# Editing an antibody Fv against bacterial acyl carrier protein

Target, bacterial acyl carrier protein: METKFLEQFTELLEMEQPVKLNDIFREYENWDSLAYLSVISFVDEEYGIVIPREEFGKMKTVKDIIDYIAANS

Starting Fv, numbered sequentially along each chain: VH: EVQLVQSGAEVKKPGSSVKVSCKASGGTSRYPLYSWVRQAPGQGLEWMGAIFAKLGLANYAQKFQGRVTITADESTSTAYMELSSLRSEDTAVYYCARLQRKKGRKSYWGQGTLVTVSS VL: NFMLTQPHSVSESPGKTVTISCTRSSGSTDSYYIQWYQQRPGSAPTTVIYESPHSRSGVPDRFSGSIDSSSNSASLTISGLKTEDEADYYCQSEEIYDALFIFGGGTKLTVL

The predicted pose of the binder on its target:
């Protein structure tokens, strides 16, 4: 799951370099509204989980997203 | 590359509605976001709203809440903006734009659609 | 719910450097970023620059952007000014969670 998620997240955000677990995603050069909405939609489509805005606001790293998915699966 | 082609100019009477289309071609995007911006003669750019097409999720500037409806048709790669209860101050060029995540976070803009509201 | 303030006009001679400011009235540090658009008369706007922690892509080297979060401001700097740079320039910020976009009033750049 972790490896597949990282590959999909890299593609989703069209990153020039592979995404890492401990990346702080809001520090990405291309983090914007489209990035946020794409991540929310992707998690919903792939895992059936709707991340509330308040809960997403607490997340800092890519690993935080993965941990949330695992805890709510 | 993405090209956005908008529907043609319209002349409308006060109190009526207008619906402007914006067809995207070229490029691939899993989650397109379309934005609508207008510009009255001699004035600056004014954001009206946007739609995240995949979810049909639209958000509007407070000024236009209740008068604007933004929709998208994924099958035709077309976004629409409908503005109701038109007034003379709604006379403007209406632009659609589509955000891209690639190099430079470049936005692609349509050619603009002139809507003239006159009594 | 914020406003972006730009000077109404700026002017400078060819070959010189000009800076256009954009000040945000209020906001949360976790929910916005700044982009710049150029618009020539009779044309649709085009993106000329965006800026997050001093990273850049996709623009000529003589265009640069900066952000000063302590003053809630951004700046577009154009060095080696050319007559073709004469245009209106708009800053734009967004509230990320709401996909809400706000434009500054625009700055007319005159190259004399």
């Amino acid at each position: 799951m972790e490896t597949k998620f990282l590959e999909q997240f890299t593609e989703l955000l069209e990153m020039e370099q592979p995404v890492k677990l401990n990346d702080i995603f809001r520090e990405y050069e291309n983090w914007d509204s489209l990035a946020y909405l794409s991540v929310i939609s992707f998690v919903d489509e792939e895992y059936g989980i709707v991340i509330p805005r308040e809960e997403f606001g607490k997340m800092k790293t890519v690993k935080d997203i993965i941990d949330y998915i695992a805890a709510n699966s | 590359e993405v090209q956005l082609v908008q529907s043609g100019a319209e002349v409308k009477k006060p109190g009526s509605s207008v619906k402007v289309s914006c067809k995207a071609s070229g490029g691939t995007s899993r989650y397109p976001l379309y934005s609508w911006v207008r510009q009255a003669p001699g004035q600056g750019l004014e954001w009206m709203g946007a739609i995240f097409a995949k979810l049909g999720l639209a958000n509007y500037a407070q000024k236009f809440q209740g008068r604007v409806t933004i929709t998208a048709d994924e099958s035709t790669s077309t976004a629409y903006m409908e503005l109701s209860s038109l007034r003379s101050e709604d006379t403007a060029v209406y632009y659609c734009a589509r955000l891209q995540r690639k190099k430079g976070r470049k936005s692609y803009w349509g050619q603009g659609t002139l809507v003239t509201v006159s009594s | 719910n914020f406003m972006l303030t730009q000077p109404h006009s700026v002017s400078e001679s060819p070959g010189k450097t000009v800076t256009i400011s954009c000040t945000r009235s209020s906001g949360s540090t976790d929910s916005y970023y700044i982009q710049w658009y150029q618009q020539r008369p009779g044309s649709a706007p085009t993106t000329v620059i965006y800026e997050s922690p001093h990273s850049r892509s996709g623009v000529p080297d003589r265009f640069s952007g900066s952000i000063d979060s302590s003053s809630n401001s951004a700046s577009l700097t154009i060095s080696g000014l050319k007559t073709e740079d004469e245009a209106d320039y708009y800053c734009q910020s967004e509230e990320i969670y709401d996909a809400l976009f706000i434009f500054g009033g625009g700055t007319k750049l005159t190259v004399l």

All structures and outcomes here were computed, and none was confirmed by experiment.

## H:R30K + L:S55R + L:R56P

The variant combining H:R30K in the heavy chain (H:) with L:S55R + L:R56P in the light chain (L:) was predicted to bind far more weakly than the starting design. In CDR-H1, H:R30 had formed salt bridges with E45 and E46 (target residues carry no prefix), while the two CDR-L2 residues had no stable contact. Lysine keeps the charge but offers less reach and fewer hydrogen-bond donors. The variant could not be placed reliably on the target, and no single edit could be blamed.

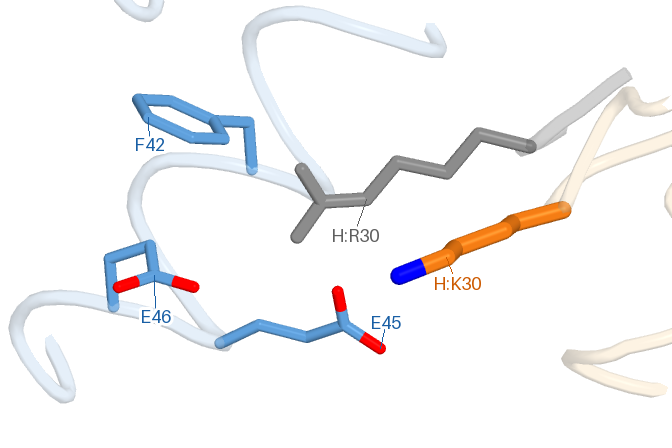
H:R30K overlaid on the earlier pose near F42, E45 and E46, with the old side chain gray, the new one orange and target residues blue. Only one of the repeated predictions is pictured each time, with dashes for its possible hydrogen bonds; the text follows the consensus of the predictions, so the two can differ.

## L:F101D

Predicted affinity decreased sharply with L:F101D. This CDR-L3 phenylalanine had only grazed S33, yet aspartate left the binding mode uncertain. A negative charge may have been unwelcome near an acidic target, or the ring may have supported its own loop.

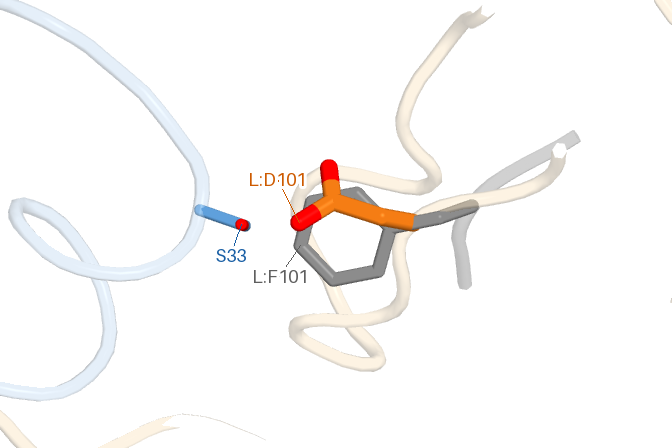
L:F101D beside target S33.

## L:R56H

L:R56H ranked far below the starting design. The arginine, in CDR-L2, had made no lasting contact with the target, and the histidine variant gave no dependable complex. The contacts did not explain the loss.

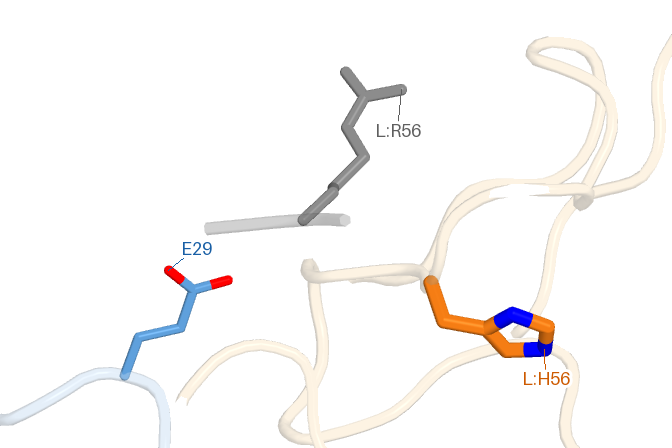
L:R56H superimposed on the earlier pose, with target E29.

## L:Y97H

L:Y97H was predicted to impair binding severely. From CDR-L3, the tyrosine had hydrogen-bonded to R26 and rested against Y36 and R53. The smaller histidine probably could not do both jobs, although its placement was too uncertain to confirm this.

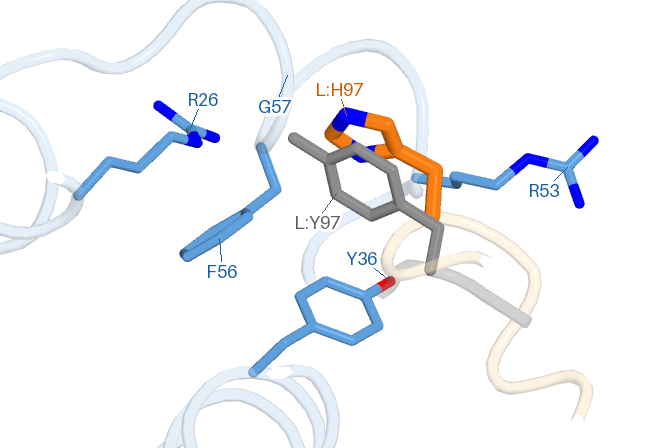
L:Y97H among target R26, Y36, R53 and F56.

## H:R105Q + L:Y50W + L:I96V

Together, H:R105Q + L:Y50W + L:I96V were computed to be highly unfavorable. L:I96 in CDR-L3 had lain against D32, S33 and Y36, with a backbone hydrogen bond to S33. H:R105 in CDR-H3 had brushed N30 and D32, and framework residue L:Y50 had just reached E29. Reduced packing by valine and lost positive charge near D32 were both plausible causes, but no trustworthy structure emerged to distinguish them.

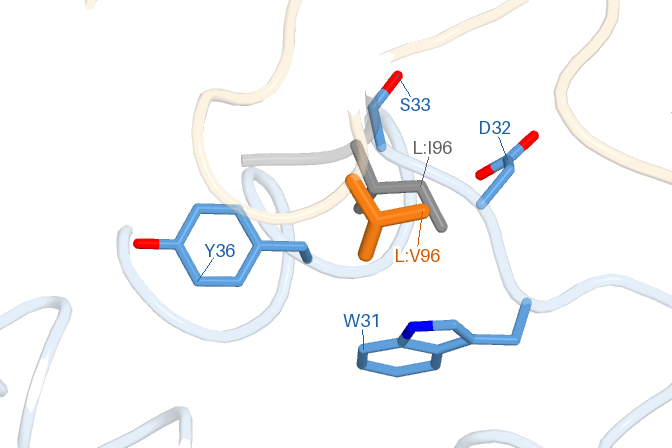
L:I96V with target W31, D32, S33 and Y36.

## L:Y33I + L:D98E + L:L100I

With L:Y33I + L:D98E + L:L100I, the Fv was predicted to bind far more tightly, and this became the best design so far. In CDR-L1, L:I33 sat against D32 as the tyrosine had. In CDR-L3, L:E98 kept the salt bridge to R53 and added packing against it, plausibly because glutamate is one methylene longer. Neither residue at L:100 engaged the target consistently.

Elsewhere, L:Y97 gained a hydrogen bond to W31, while H:R101 lost one to N30 and L:I96 lost its packing against S33. The gain could not be assigned to one edit, and all three were carried forward.

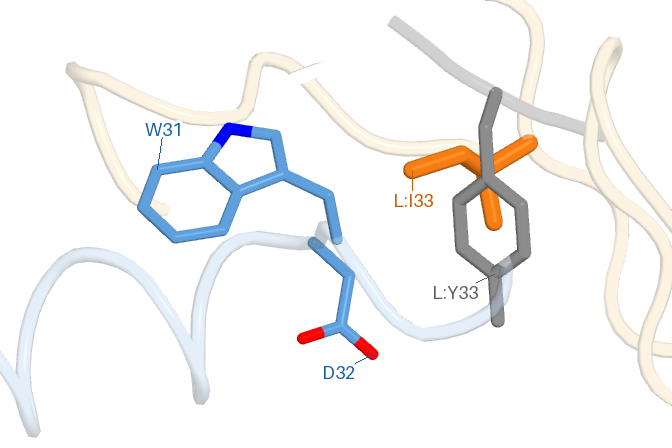
L:Y33I next to target W31 and D32.

## H:F52Y + L:S55R

H:F52Y + L:S55R ranked far lower than the best design so far. The CDR-H2 phenylalanine had lain against the helical residues L37 and S41, whereas L:S55 had no regular partner. Tyrosine's hydroxyl may have crowded that site, but the modelled complex was unreliable and the light-chain edit could equally have been responsible.

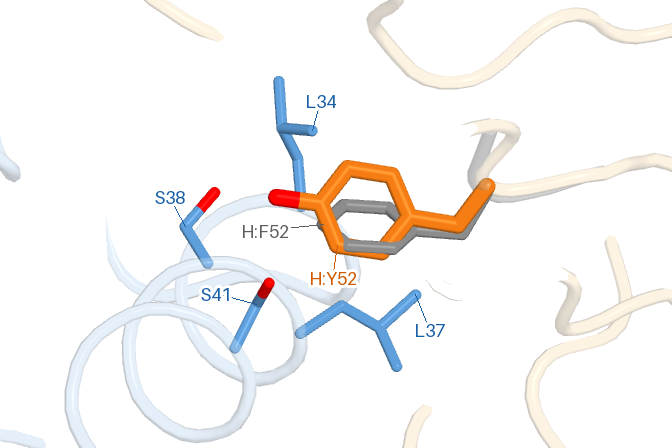
H:F52Y laid onto the earlier pose, facing target L34, L37, S38 and S41.

## H:L55Y + H:R101V

Predicted affinity was essentially unchanged by H:L55Y + H:R101V, and the pair was not kept. In CDR-H3, H:R101 had formed a salt bridge with D32, packed against N30 and hydrogen-bonded to its backbone. Valine instead settled against the nonpolar L13, L34 and A35. In CDR-H2, H:Y55 packed against S41, where leucine had only skimmed S41 and D44.

H:K103 also gained packing and a salt bridge with E29, and H:Y31 a hydrogen bond to the F42 backbone, while L:Y97 lost its bond to W31. The new contacts apparently balanced the lost ones.

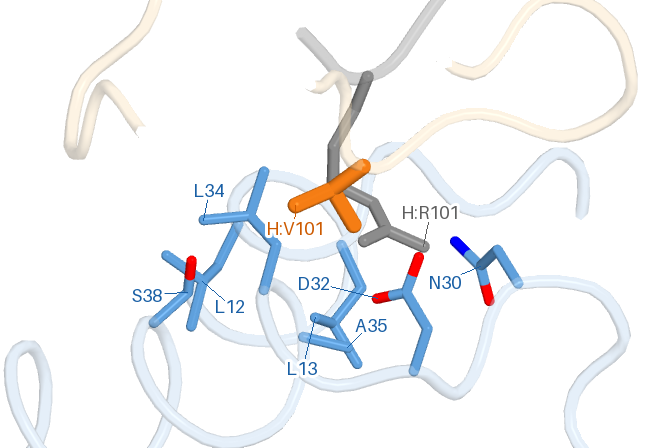
H:R101V amid target L13, N30, D32, L34 and A35.

## H:R105F + L:I96L + L:E98D

The variant H:R105F + L:I96L + L:E98D was predicted to bind much more weakly. H:R105 formed a salt bridge with D32 in the best design so far, but phenylalanine found no stable partner. L:L96 still touched D32 but lacked the backbone hydrogen bond to S33, and L:D98 kept the R53 salt bridge without the packing. The bond from L:Y97 to W31 also disappeared. These losses seemed to outweigh new packing between H:L33 and L34.

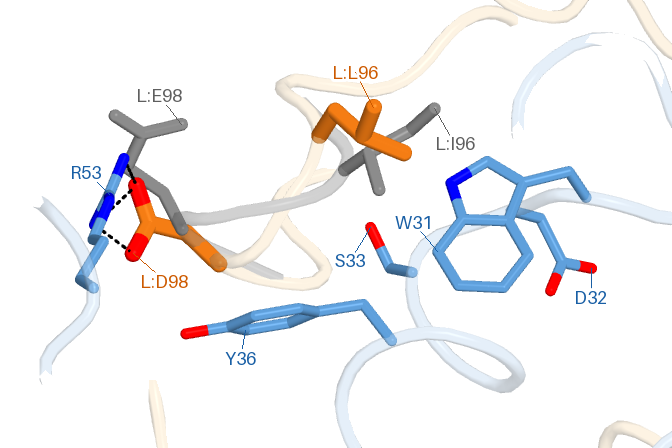
L:I96L + L:E98D with target W31, D32, S33, Y36 and R53.

## L:H54N + L:S55R

A large decrease in predicted affinity followed L:H54N + L:S55R. Neither CDR-L2 position held a target contact before or after, so the effect was probably indirect. The contacts of H:F52 with S41 and L:I33 with D32 were lost, as was the salt bridge from H:K54 to E45. Meanwhile, L:E51 came against the similarly charged D32, and L:I96 against S33. Every variant containing L:S55R ranked far lower, though that edit never appeared alone.

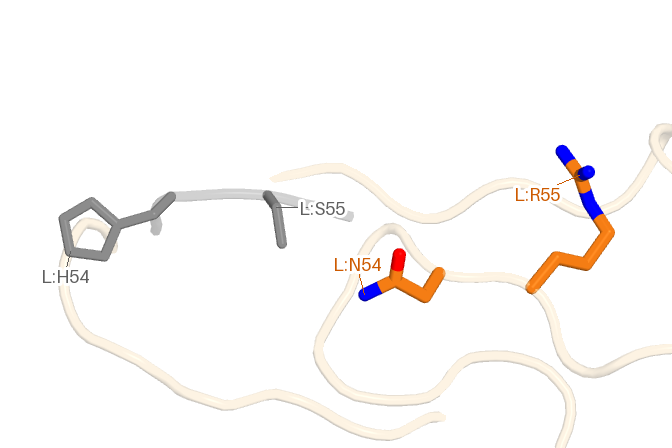
L:H54N + L:S55R with the old binder laid onto the new pose and no target residue close enough to draw.

## H:R30K + L:E94N

H:R30K + L:E94N was computed to be strongly unfavorable. L:E94 in CDR-L3 had hydrogen-bonded to the side chain and backbone of S33 despite lying near the negative D32. Asparagine would remove that repulsion but might be too short to keep the bonds, and lysine at H:30 might pair less well with E45 and E46. Without a well-defined complex, both explanations remained open.

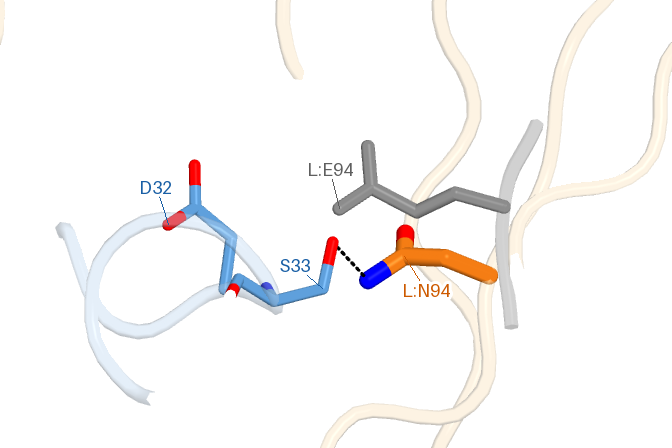
L:E94N beside target D32 and S33.

## H:Y31D + H:R101Y + L:Y97V

The combination H:Y31D + H:R101Y + L:Y97V was predicted to impair binding. H:Y31 in CDR-H1 had covered L12, S38, S41 and F42 and hydrogen-bonded to E45. Aspartate merely grazed L34, and neighboring H:R30 lost its salt bridges, suggesting that the acidic helix repelled the added charge.

L:V97 retained packing with Y36 and R53 but lost F56 and the hydrogen bonds to R26 and W31. H:Y101 exchanged arginine's polar bonds for packing with E14, N30, L34 and A35, and H:L99 reached L34, apparently without making up the difference.

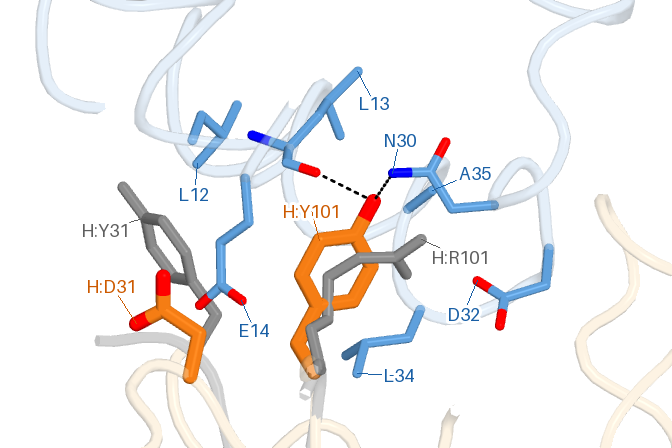
H:R101Y + H:Y31D with target L12, E14, N30, D32, L34 and A35.

## H:Y31V + L:A99K + L:F101I

Predicted affinity decreased steeply for H:Y31V + L:A99K + L:F101I. Valine lacks the ring and hydroxyl behind H:Y31's broad packing and its bond to E45. In CDR-L3, L:A99 had lightly touched S33 and L37, and L:F101 only S33. Losing aromatic bulk or placing a charge near L37 could have hurt, but the variant's position on the target was unresolved.

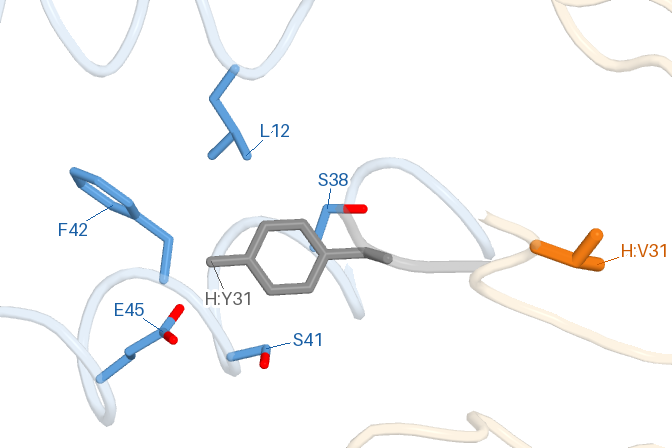
H:Y31V overlaid on the earlier pose, with target L12, S38, S41, F42 and E45.

## L:A99L

L:A99L was predicted to improve binding and was carried forward. Where alanine had scarcely reached S33 and L37, leucine packed against L37. H:L57 also met L37, H:L33 met L34, and H:Y31 gained a hydrogen bond to the F42 backbone. As the only edit, L:A99L accounted for the gain, probably by filling space beside the helix's hydrophobic face.

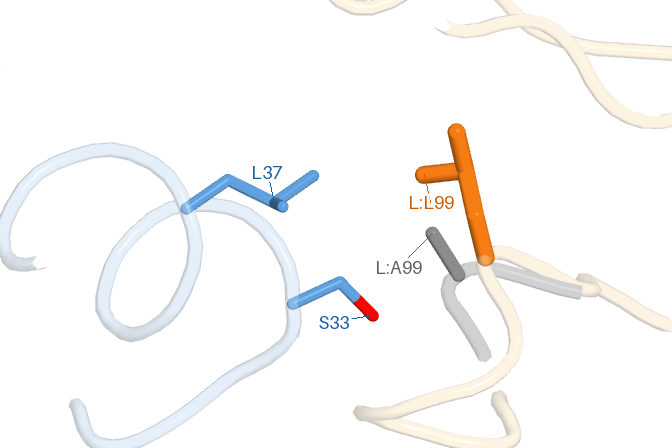
L:A99L next to target S33 and L37.

## H:K54S + H:Q100E

H:K54S + H:Q100E ranked higher than the best design so far, and both edits were kept. In CDR-H2, lysine's salt bridge to E45 gave way to a serine hydrogen bond with S41. In CDR-H3, glutamate only brushed L34, as glutamine had.

H:L55 gained packing with I40 and S41, and H:L99 with L34, while H:L33 and H:F52 lost contact with L34 and H:Y31 lost its bond to the F42 backbone. The small serine may have let CDR-H2 settle closer to the helix, although its effect was not separated from that of H:Q100E.

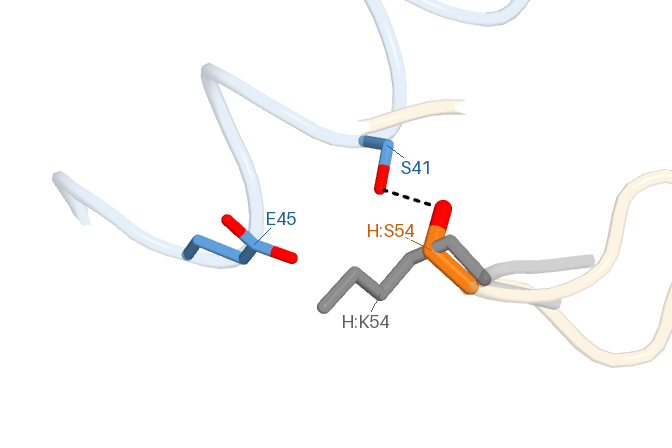
H:K54S with target S41 and E45.

## L:Y33I + L:D98E + L:L100I + L:A99L + H:K54S + H:Q100E

The best design overall carried these six edits. Its interface was modelled with confidence, and it was predicted to bind far more tightly than the starting Fv.

Final Fv: VH: EVQLVQSGAEVKKPGSSVKVSCKASGGTSRYPLYSWVRQAPGQGLEWMGAIFASLGLANYAQKFQGRVTITADESTSTAYMELSSLRSEDTAVYYCARLERKKGRKSYWGQGTLVTVSS VL: NFMLTQPHSVSESPGKTVTISCTRSSGSTDSYIIQWYQQRPGSAPTTVIYESPHSRSGVPDRFSGSIDSSSNSASLTISGLKTEDEADYYCQSEEIYELIFIFGGGTKLTVL

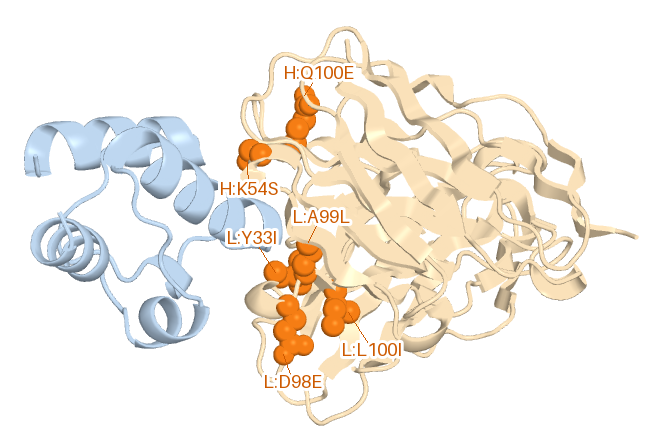
The final complex, with the target pale blue, the binder pale orange and side chains that differ from the start as orange spheres.

## What the predictions favored

Along the target's helix from L34 to F42, the predictions favored aromatic rings at H:31 and H:52, leucine at L:99 and, with less certainty, a small hydrogen-bonding residue at H:54. Arginines at H:30 and H:105 complemented the acidic E45, E46 and D32. H:101 appeared more tolerant, since valine gave similar predicted affinity when paired with H:L55Y. In CDR-L3, the favored arrangement had glutamate at L:94 bonding to S33, isoleucine at L:96 against D32 and Y36, tyrosine at L:97 combining packing with hydrogen bonds, and glutamate at L:98 pairing with R53.

The clearest edits to avoid were L:Y97H, L:F101D and L:R56H, each computed to be highly unfavorable alone, the last two at positions with little or no target contact. L:S55R, H:R30K and smaller residues at H:31 were also disfavored, though seen only in combinations.